# Mutating a minibinder against an AbiEi family antitoxin

The target is a type IV toxin-antitoxin system AbiEi family antitoxin domain-containing protein from Mycobacteriales, possibly just one domain of it.

Target sequence: MGVYGTPLPAALAQVPLRTLRARDAASVYAHPRAELARLADRGVLHRVATGYYVVVPQDRVGRRWLPGLEAAAAGIASAIYGPDDAVLMGISAARLHGAIPRALATAVVAVPGQHRPIALSDRRAIVRFVQRDTNLLDVERVETPLGPVLVTTPE

Starting binder: EKDDDDDDDGGGGVKDNRRTEKELAREFAAAIQEAAEENGGMDPETLEKALRFYRKWMESIEKNPITDDDDDDDDD

Predicted structure:
Amino acid sequence: MGVYGTPLPAALAQVPLRTLRARDAASVYAHPRAELARLADRGVLHRVATGYYVVVPQDRVGRRWLPGLEAAAAGIASAIYGPDDAVLMGISAARLHGAIPRALATAVVAVPGQHRPIALSDRRAIVRFVQRDTNLLDVERVETPLGPVLVTTPE
Amino acid sequence: EKDDDDDDDGGGGVKDNRRTEKELAREFAAAIQEAAEENGGMDPETLEKALRFYRKWMESIEKNPITDDDDDDDDD
């Protein structure tokens, strides 16, 4: 059989913040839960929480790799609400601005709806959601290995 | 069924999920205080930046009251 080298369809490889849910892959795979699990077993995806996967950067496939907590939290929120409606705030915004010198166990993301916390499966950390009209927040973009994230400004 | 893993339906209504923003902000303030009291303390510019994020969060809470109690509309 031909060797075409298409390990991940473009629709999944281009998701915002490299983060997707099994249901987001239903348009690509007949059995999205099983197929995403297989991709995670091969190191193409990284399971960051139950039902949430991050597309591993190409140069890290097959290696031990872990996204930063704040970027992972933004990715999860983006998968649920869209990339323009996931805004890191509070302690997470402070962390990204270097105001908290240590790694954290909690990330806080402003989103337009209510959502119960999501515990990460790759580390002892939790993502908490704060409801806001995200269109009214003063935000800036900060680059991460997953892509640009929205973060509240200190001003 | 019972074996269905349904973990993202939006209708949860779980009391523990309504941990208040003030409680989260209080944890942030405690984290700032602990960092400032550790050996060596916080650099003053870093402390000032952390406090700005904290104060901005408190202002945001005041401007976005998320009421777990919808004030009763007593329509007499």

The site spans a helical stretch from Ile91 to His97, a strand surface bearing Val108, Arg128 and Val130, and loops carrying Arg102, Arg132 and Pro154. The binder has two helices and 76 residues, so all higher residue numbers belong to the target. Every structure and outcome here is computed, and none is measured.

Each variant mutates the current lead, initially the starting binder, and is compared with it.

## Leu24Gln + Ile61Asp

Leu24 in helix 1 rests against target Arg128, while Ile61 in helix 2 grazes Arg132. Predicted binding is weaker. Gln24 reaches Val108 and Arg128, but the binder shifts and Phe28 loses Ile100. Both mutations replace hydrophobic side chains with polar ones, which may suit these surroundings less.

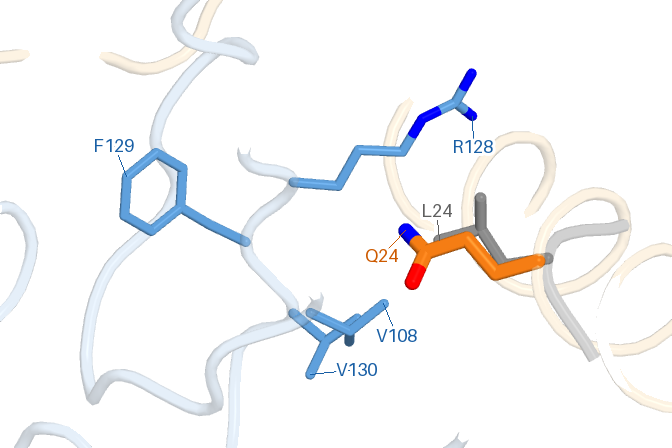
Leu24Gln near target Val108 and Arg128, with the old side chain gray, the new one orange and target residues blue. Only one of the repeated predictions is pictured each time, with dashes for its possible hydrogen bonds; the text counts only contacts that most of the models share.

## Phe28Ser + Phe53Trp

Phe28 in helix 1 covers target Gly90, Ile91, Ala94 and Ile100; Phe53 in helix 2 meets Ala93, Ala94, His97 and Pro154. The pair is predicted to impair binding severely, and no reliable placement emerges. Serine may leave a hydrophobic gap, tryptophan may crowd its site, or both.

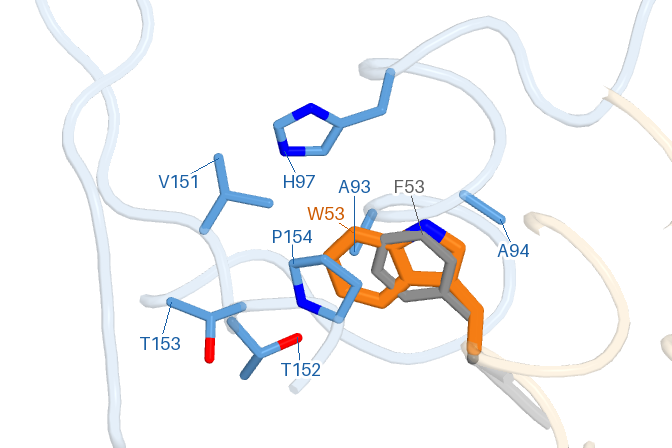
Phe53Trp with target Ala93, Ala94, His97 and Pro154.

## Phe28Leu

This mutation replaces only the ring lying over Gly90, Ile91, Ala94 and Ile100. It is predicted to boost binding and becomes the current lead. Leu28 keeps Ile91 and Ile100. With fewer partners yet a better result, the smaller, flexible hydrophobe probably fits more comfortably.

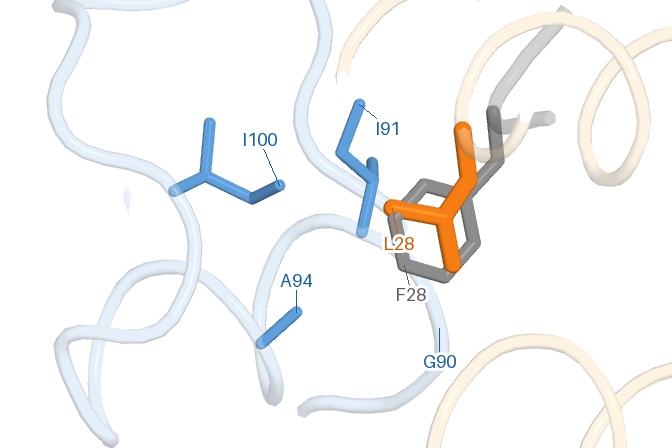
Phe28Leu beside target Gly90, Ile91, Ala94 and Ile100.

## Glu38Ala

Glu38, in the binder's connecting loop, forms a salt bridge with target Arg102. Predicted binding is essentially unchanged, so the lead stays. Ala38 has no lasting contact and the binder shifts, suggesting that this bridge contributes little.

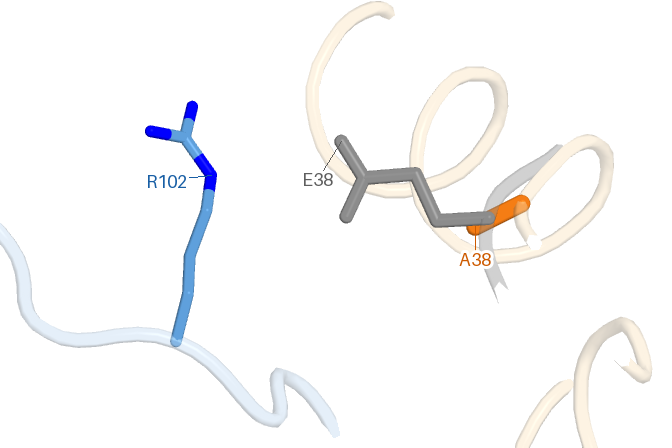
Glu38Ala and target Arg102.

## Asn17Pro + Leu28Ile + Glu38Gln

Asn17 in helix 1 has no stable partner, Leu28 contacts Ile91 and Ile100, and Glu38 pairs with Arg102. This variant is expected to be a much weaker binder. Ile28 retains only Ile91, and Gln38 hydrogen-bonds to Arg102. Since losing that bridge was tolerated, proline's disturbance of the helix or isoleucine's different branching is the likelier cause.

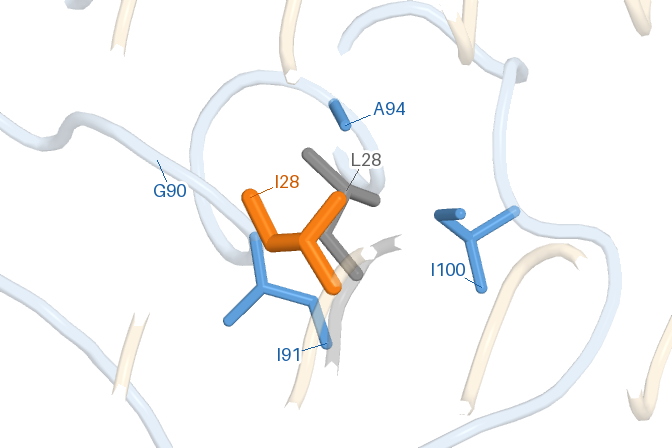
Leu28Ile near target Ile91 and Ile100.

## Ile61Val

Ile61 only brushes target Arg132. Shortening it is predicted to diminish binding. Val61 brushes the same residue, so the contacts do not explain the loss.

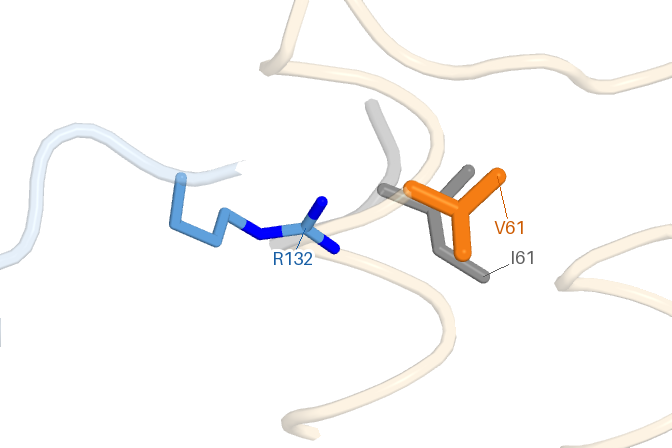
Ile61Val beside target Arg132.

## Leu24Gln + Glu38Leu + Phe53Tyr

Leu24 leans on Arg128, Glu38 bridges to Arg102, and Phe53 lies among Ala93, Ala94, His97, Thr153 and Pro154. Predicted binding is far weaker. Tyr53 adds hydrogen bonds to His97 and the Thr152 backbone, but binder Lys56 loses its bond to Thr153's side chain and Leu38 finds no steady partner. Burying polar groups at 24 or 53 may cost more than the new bonds repay.

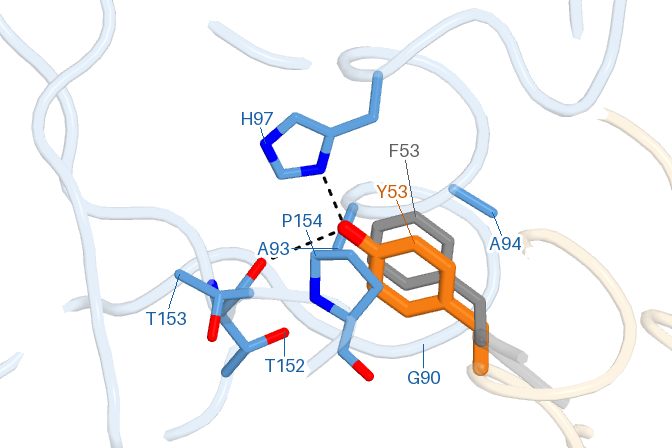
Phe53Tyr among target His97, Thr152, Thr153 and Pro154.

## Glu27Asp + Arg52Thr

Glu27 in helix 1 skims Ile91 and Thr106, and Arg52 in helix 2 rests on Pro154. The pair makes little difference to predicted binding and is not kept. Asp27 skims Leu104 in a shifted pose, while Thr52 still meets Pro154, so that contact apparently needs no long side chain.

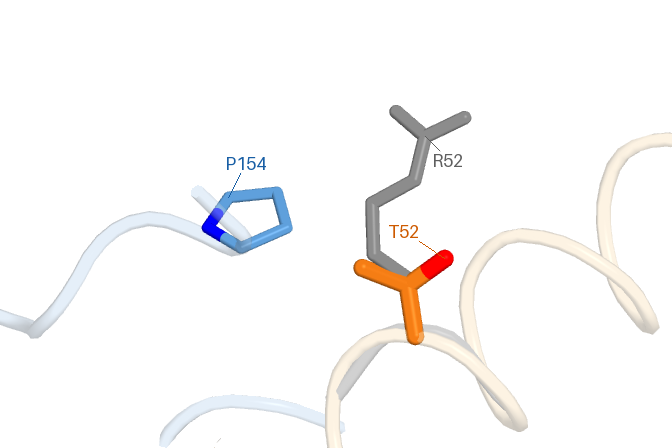
Arg52Thr against target Pro154.

## Phe53Ile + Ile66Pro

Phe53 contacts Ala93, Ala94, His97, Thr153 and Pro154, whereas loop residue Ile66 has no stable partner. Together the mutations are predicted to improve binding, and both join the current lead. Ile53 keeps Ala94, His97 and Pro154 as the binder resettles, bringing its Arg19 against Arg128. A compact hydrophobe may fit better, though Pro66 could help by stiffening the loop despite making no steady contact.

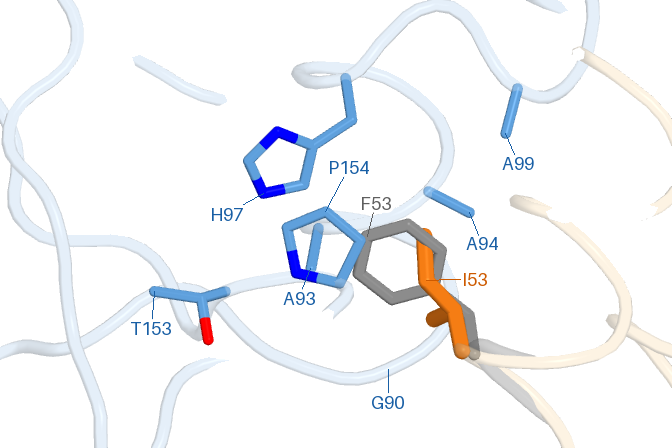
Phe53Ile with target Ala94, His97 and Pro154.

## Asp16Arg + Glu21Asp

In helix 1, Asp16 has no regular partner, while Glu21 lies against Val130 and forms a salt bridge with Arg132. The result is expected to be a weaker binder. Asp21 keeps the bridge but loses Val130, and the pose changes. Arg16 comes near target Arg116, where like charges may repel.

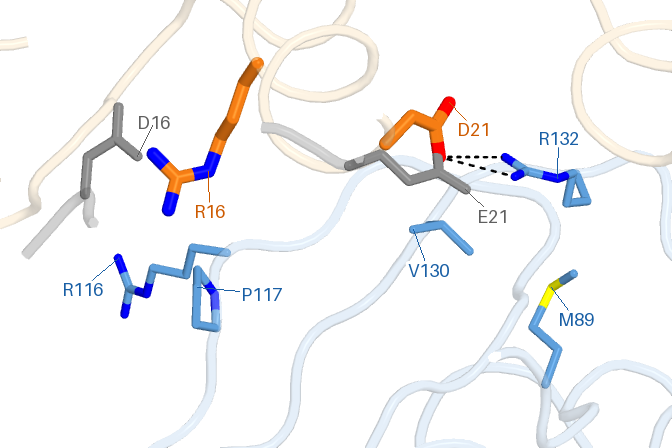
Glu21Asp and Asp16Arg near target Arg116, Val130 and Arg132.

## Lys15Glu + Glu37Ala

Neither helix 1 residue touches the target consistently. Predicted binding holds about level, leaving the lead in place. Glu15 grazes Pro117 and Ile126, and a shift pairs binder Glu34 with Arg102. These peripheral contacts seem to add little.

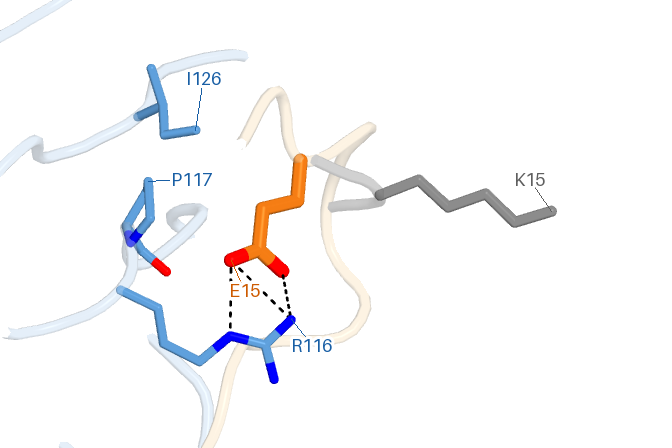
Lys15Glu near target Pro117 and Ile126, with the old binder laid onto the new pose.

## Ile53Pro

Ile53 sits against Ala94, His97 and Pro154. Proline is predicted to diminish binding drastically, leaving no trustworthy model of the complex. Lacking a backbone amide hydrogen, it probably distorts helix 2 while also removing central packing.

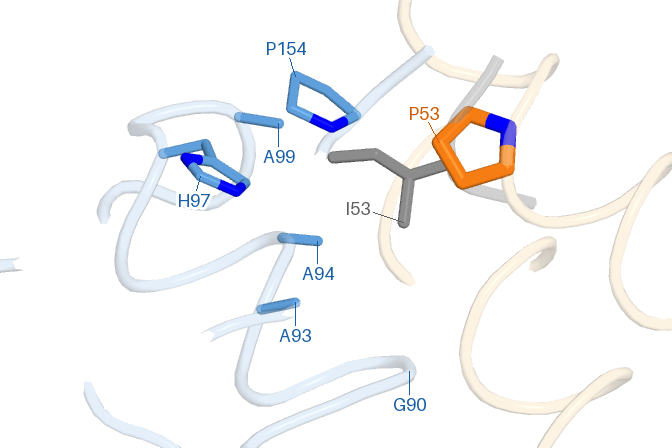
Ile53Pro by target Ala94, His97 and Pro154.

## Glu27Ser + Ala35Pro + Ile53Val

Glu27 lightly touches Ile91 and Thr106, Ala35 in helix 1 meets Pro101, and Ile53 contacts Ala94, His97 and Pro154. Predicted binding is much weaker. Val53 gains Gly90 but loses His97, and binder Ala50 leaves Ala99 as the pose moves. Valine may be too small, or Pro35, although still on Pro101, may deform its helix.

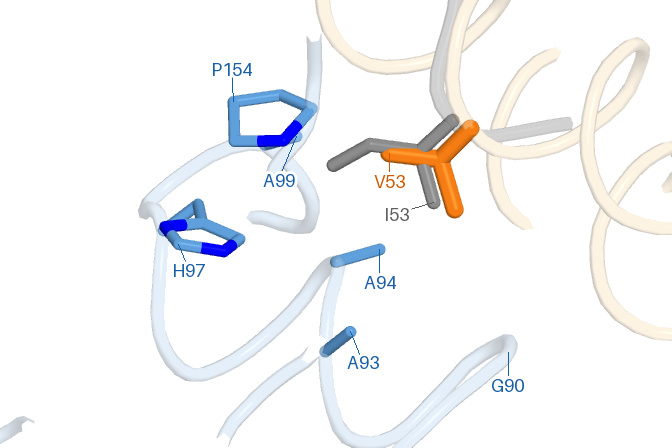
Ile53Val near target Gly90, Ala94, His97 and Pro154.

## Glu21Asp + Trp57Phe

Glu21 engages Val130 and Arg132; Trp57 in helix 2 covers Met89, Gly90, Ile91 and Val108. Predicted binding hardly changes, and neither mutation is adopted. Asp21 retains Arg132 and Phe57 retains Met89 and Gly90, while the shifted binder gains hydrogen bonds to Gln114 and Gln131. Both shorter residues seem tolerable, although opposing effects could cancel.

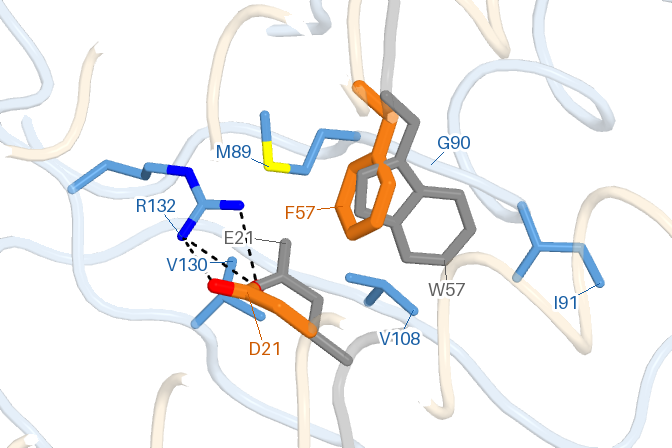
Trp57Phe and Glu21Asp with target Met89, Gly90, Val130 and Arg132.

## Asp70Val

Asp70 lies in the binder's acidic tail without a steady target partner. The mutation leaves predicted binding about the same and is not retained. Val70 also stays clear of the target, which likely explains the indifference.

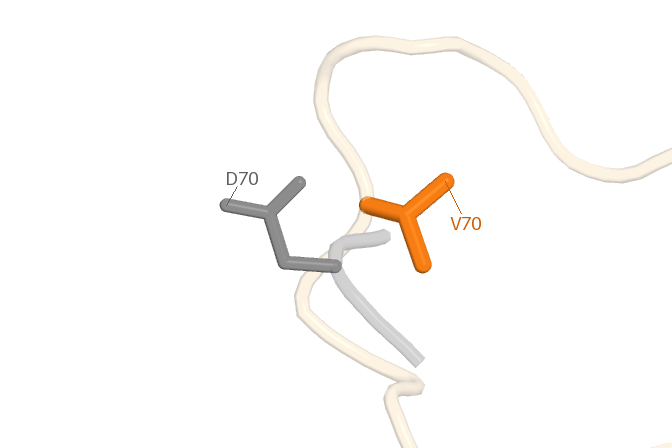
Asp70Val, with the old binder laid onto the new pose and no target residue close enough to draw.

## Asn17His + Ala50Val + Arg52Val

Asn17 now hydrogen-bonds through its backbone to Arg128. In helix 2, Ala50 touches Ala99, while Arg52 bonds to the Pro154 backbone and lies against Pro154 and Glu155. The combination is predicted to impair binding greatly. His17 has no stable contact, Val52 keeps only Pro154, and binder Lys49 loses its bond to His97. Val50 still meets Ala99, but its bulk may help push the binder out of position.

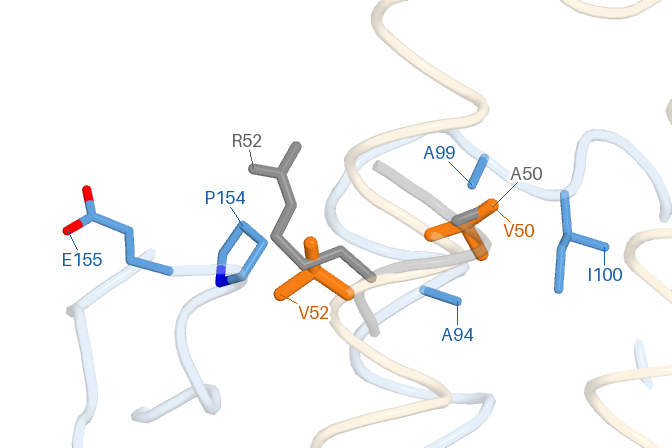
Arg52Val and Ala50Val beside target Ala99, Pro154 and Glu155.

## Asp4His + Trp57Ile + Asn64Asp

Loop residues Asp4 and Asn64 respectively graze Gln114 and rest on Arg132, while Trp57 spans Met89, Gly90, Ile91 and Val108. This is expected to be a far weaker binder, with no dependable docking arrangement. Losing the flat ring over Gly90 is a plausible cause, though the loop mutations may contribute.

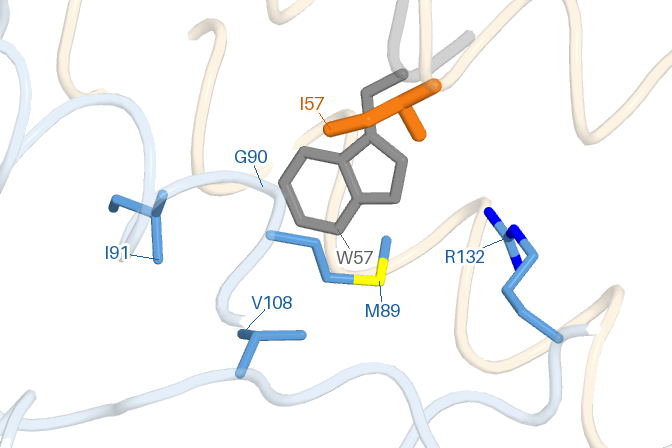
Trp57Ile near target Met89, Gly90, Ile91 and Val108.

## Gly13Arg + Lys49Leu + Trp57Phe

Gly13 in helix 1 brushes Arg116, Pro117 and Ile118. Lys49 in helix 2 contacts His97, Ala99 and Pro154 and bonds to the His97 backbone; Trp57 covers Met89, Gly90, Ile91 and Val108. Predicted binding is stronger, and all three mutations enter the current lead.

Leu49 keeps lysine's packing partners without the hydrogen bond, Phe57 sits on Met89 and Gly90, and Arg13 grazes Gln114. The shift brings Leu24 onto Val108, Leu28 onto Gly90 rather than Ile100, and Ile53 onto Ala93, while separating binder Arg19 from like-charged Arg128. Better hydrophobic fit may explain the gain, but no mutation is isolated.

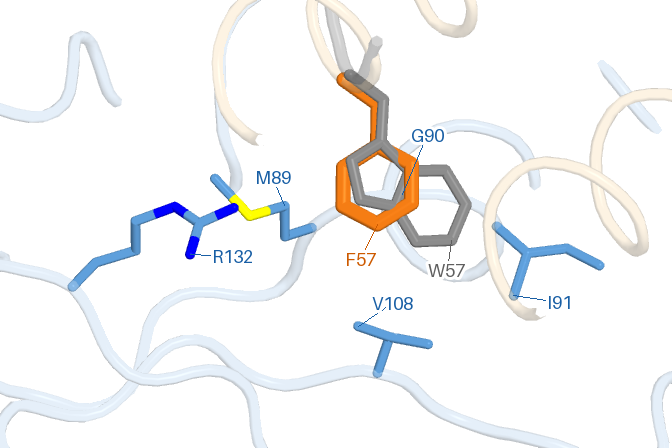
Trp57Phe over target Met89 and Gly90.

## The resulting design

The best design carries Gly13Arg + Phe28Leu + Lys49Leu + Phe53Ile + Trp57Phe + Ile66Pro. Its interface is modelled with confidence, and its predicted binding is far stronger than the starting binder's.

Final binder: EKDDDDDDDGGGRVKDNRRTEKELARELAAAIQEAAEENGGMDPETLELALRIYRKFMESIEKNPPTDDDDDDDDD

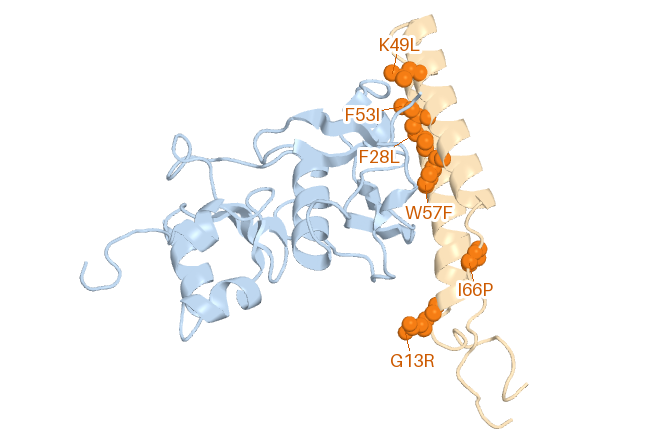
The final complex, with the target pale blue, the binder pale orange and side chains differing from the start as orange spheres.

## What this target wants

The predictions favor a hydrophobic core of moderate-sized side chains: binder Leu28 on target Gly90 and Ile91, Ile53 among Ala93, Ala94, His97 and Pro154, and an aromatic at 57 over Met89 and Gly90. Leu24 and Leu49 extend it toward Val108 and Ala99. Of the adopted mutations, only Phe28Leu is shown to help alone.

Around this core, the favored design places an acid at 21 against Arg132, a small alanine at 50, and Arg52 and Lys56 toward Thr153 through Glu155. Ile61 is preferred to valine, while the bridge from Glu38 appears dispensable.

The predictions argue against proline within the helices, most clearly at 53. With less certainty, because these mutations came in combinations, they also disfavor polar residues at 24 or 28, larger aromatics at 53, and isoleucine in place of the ring at 57.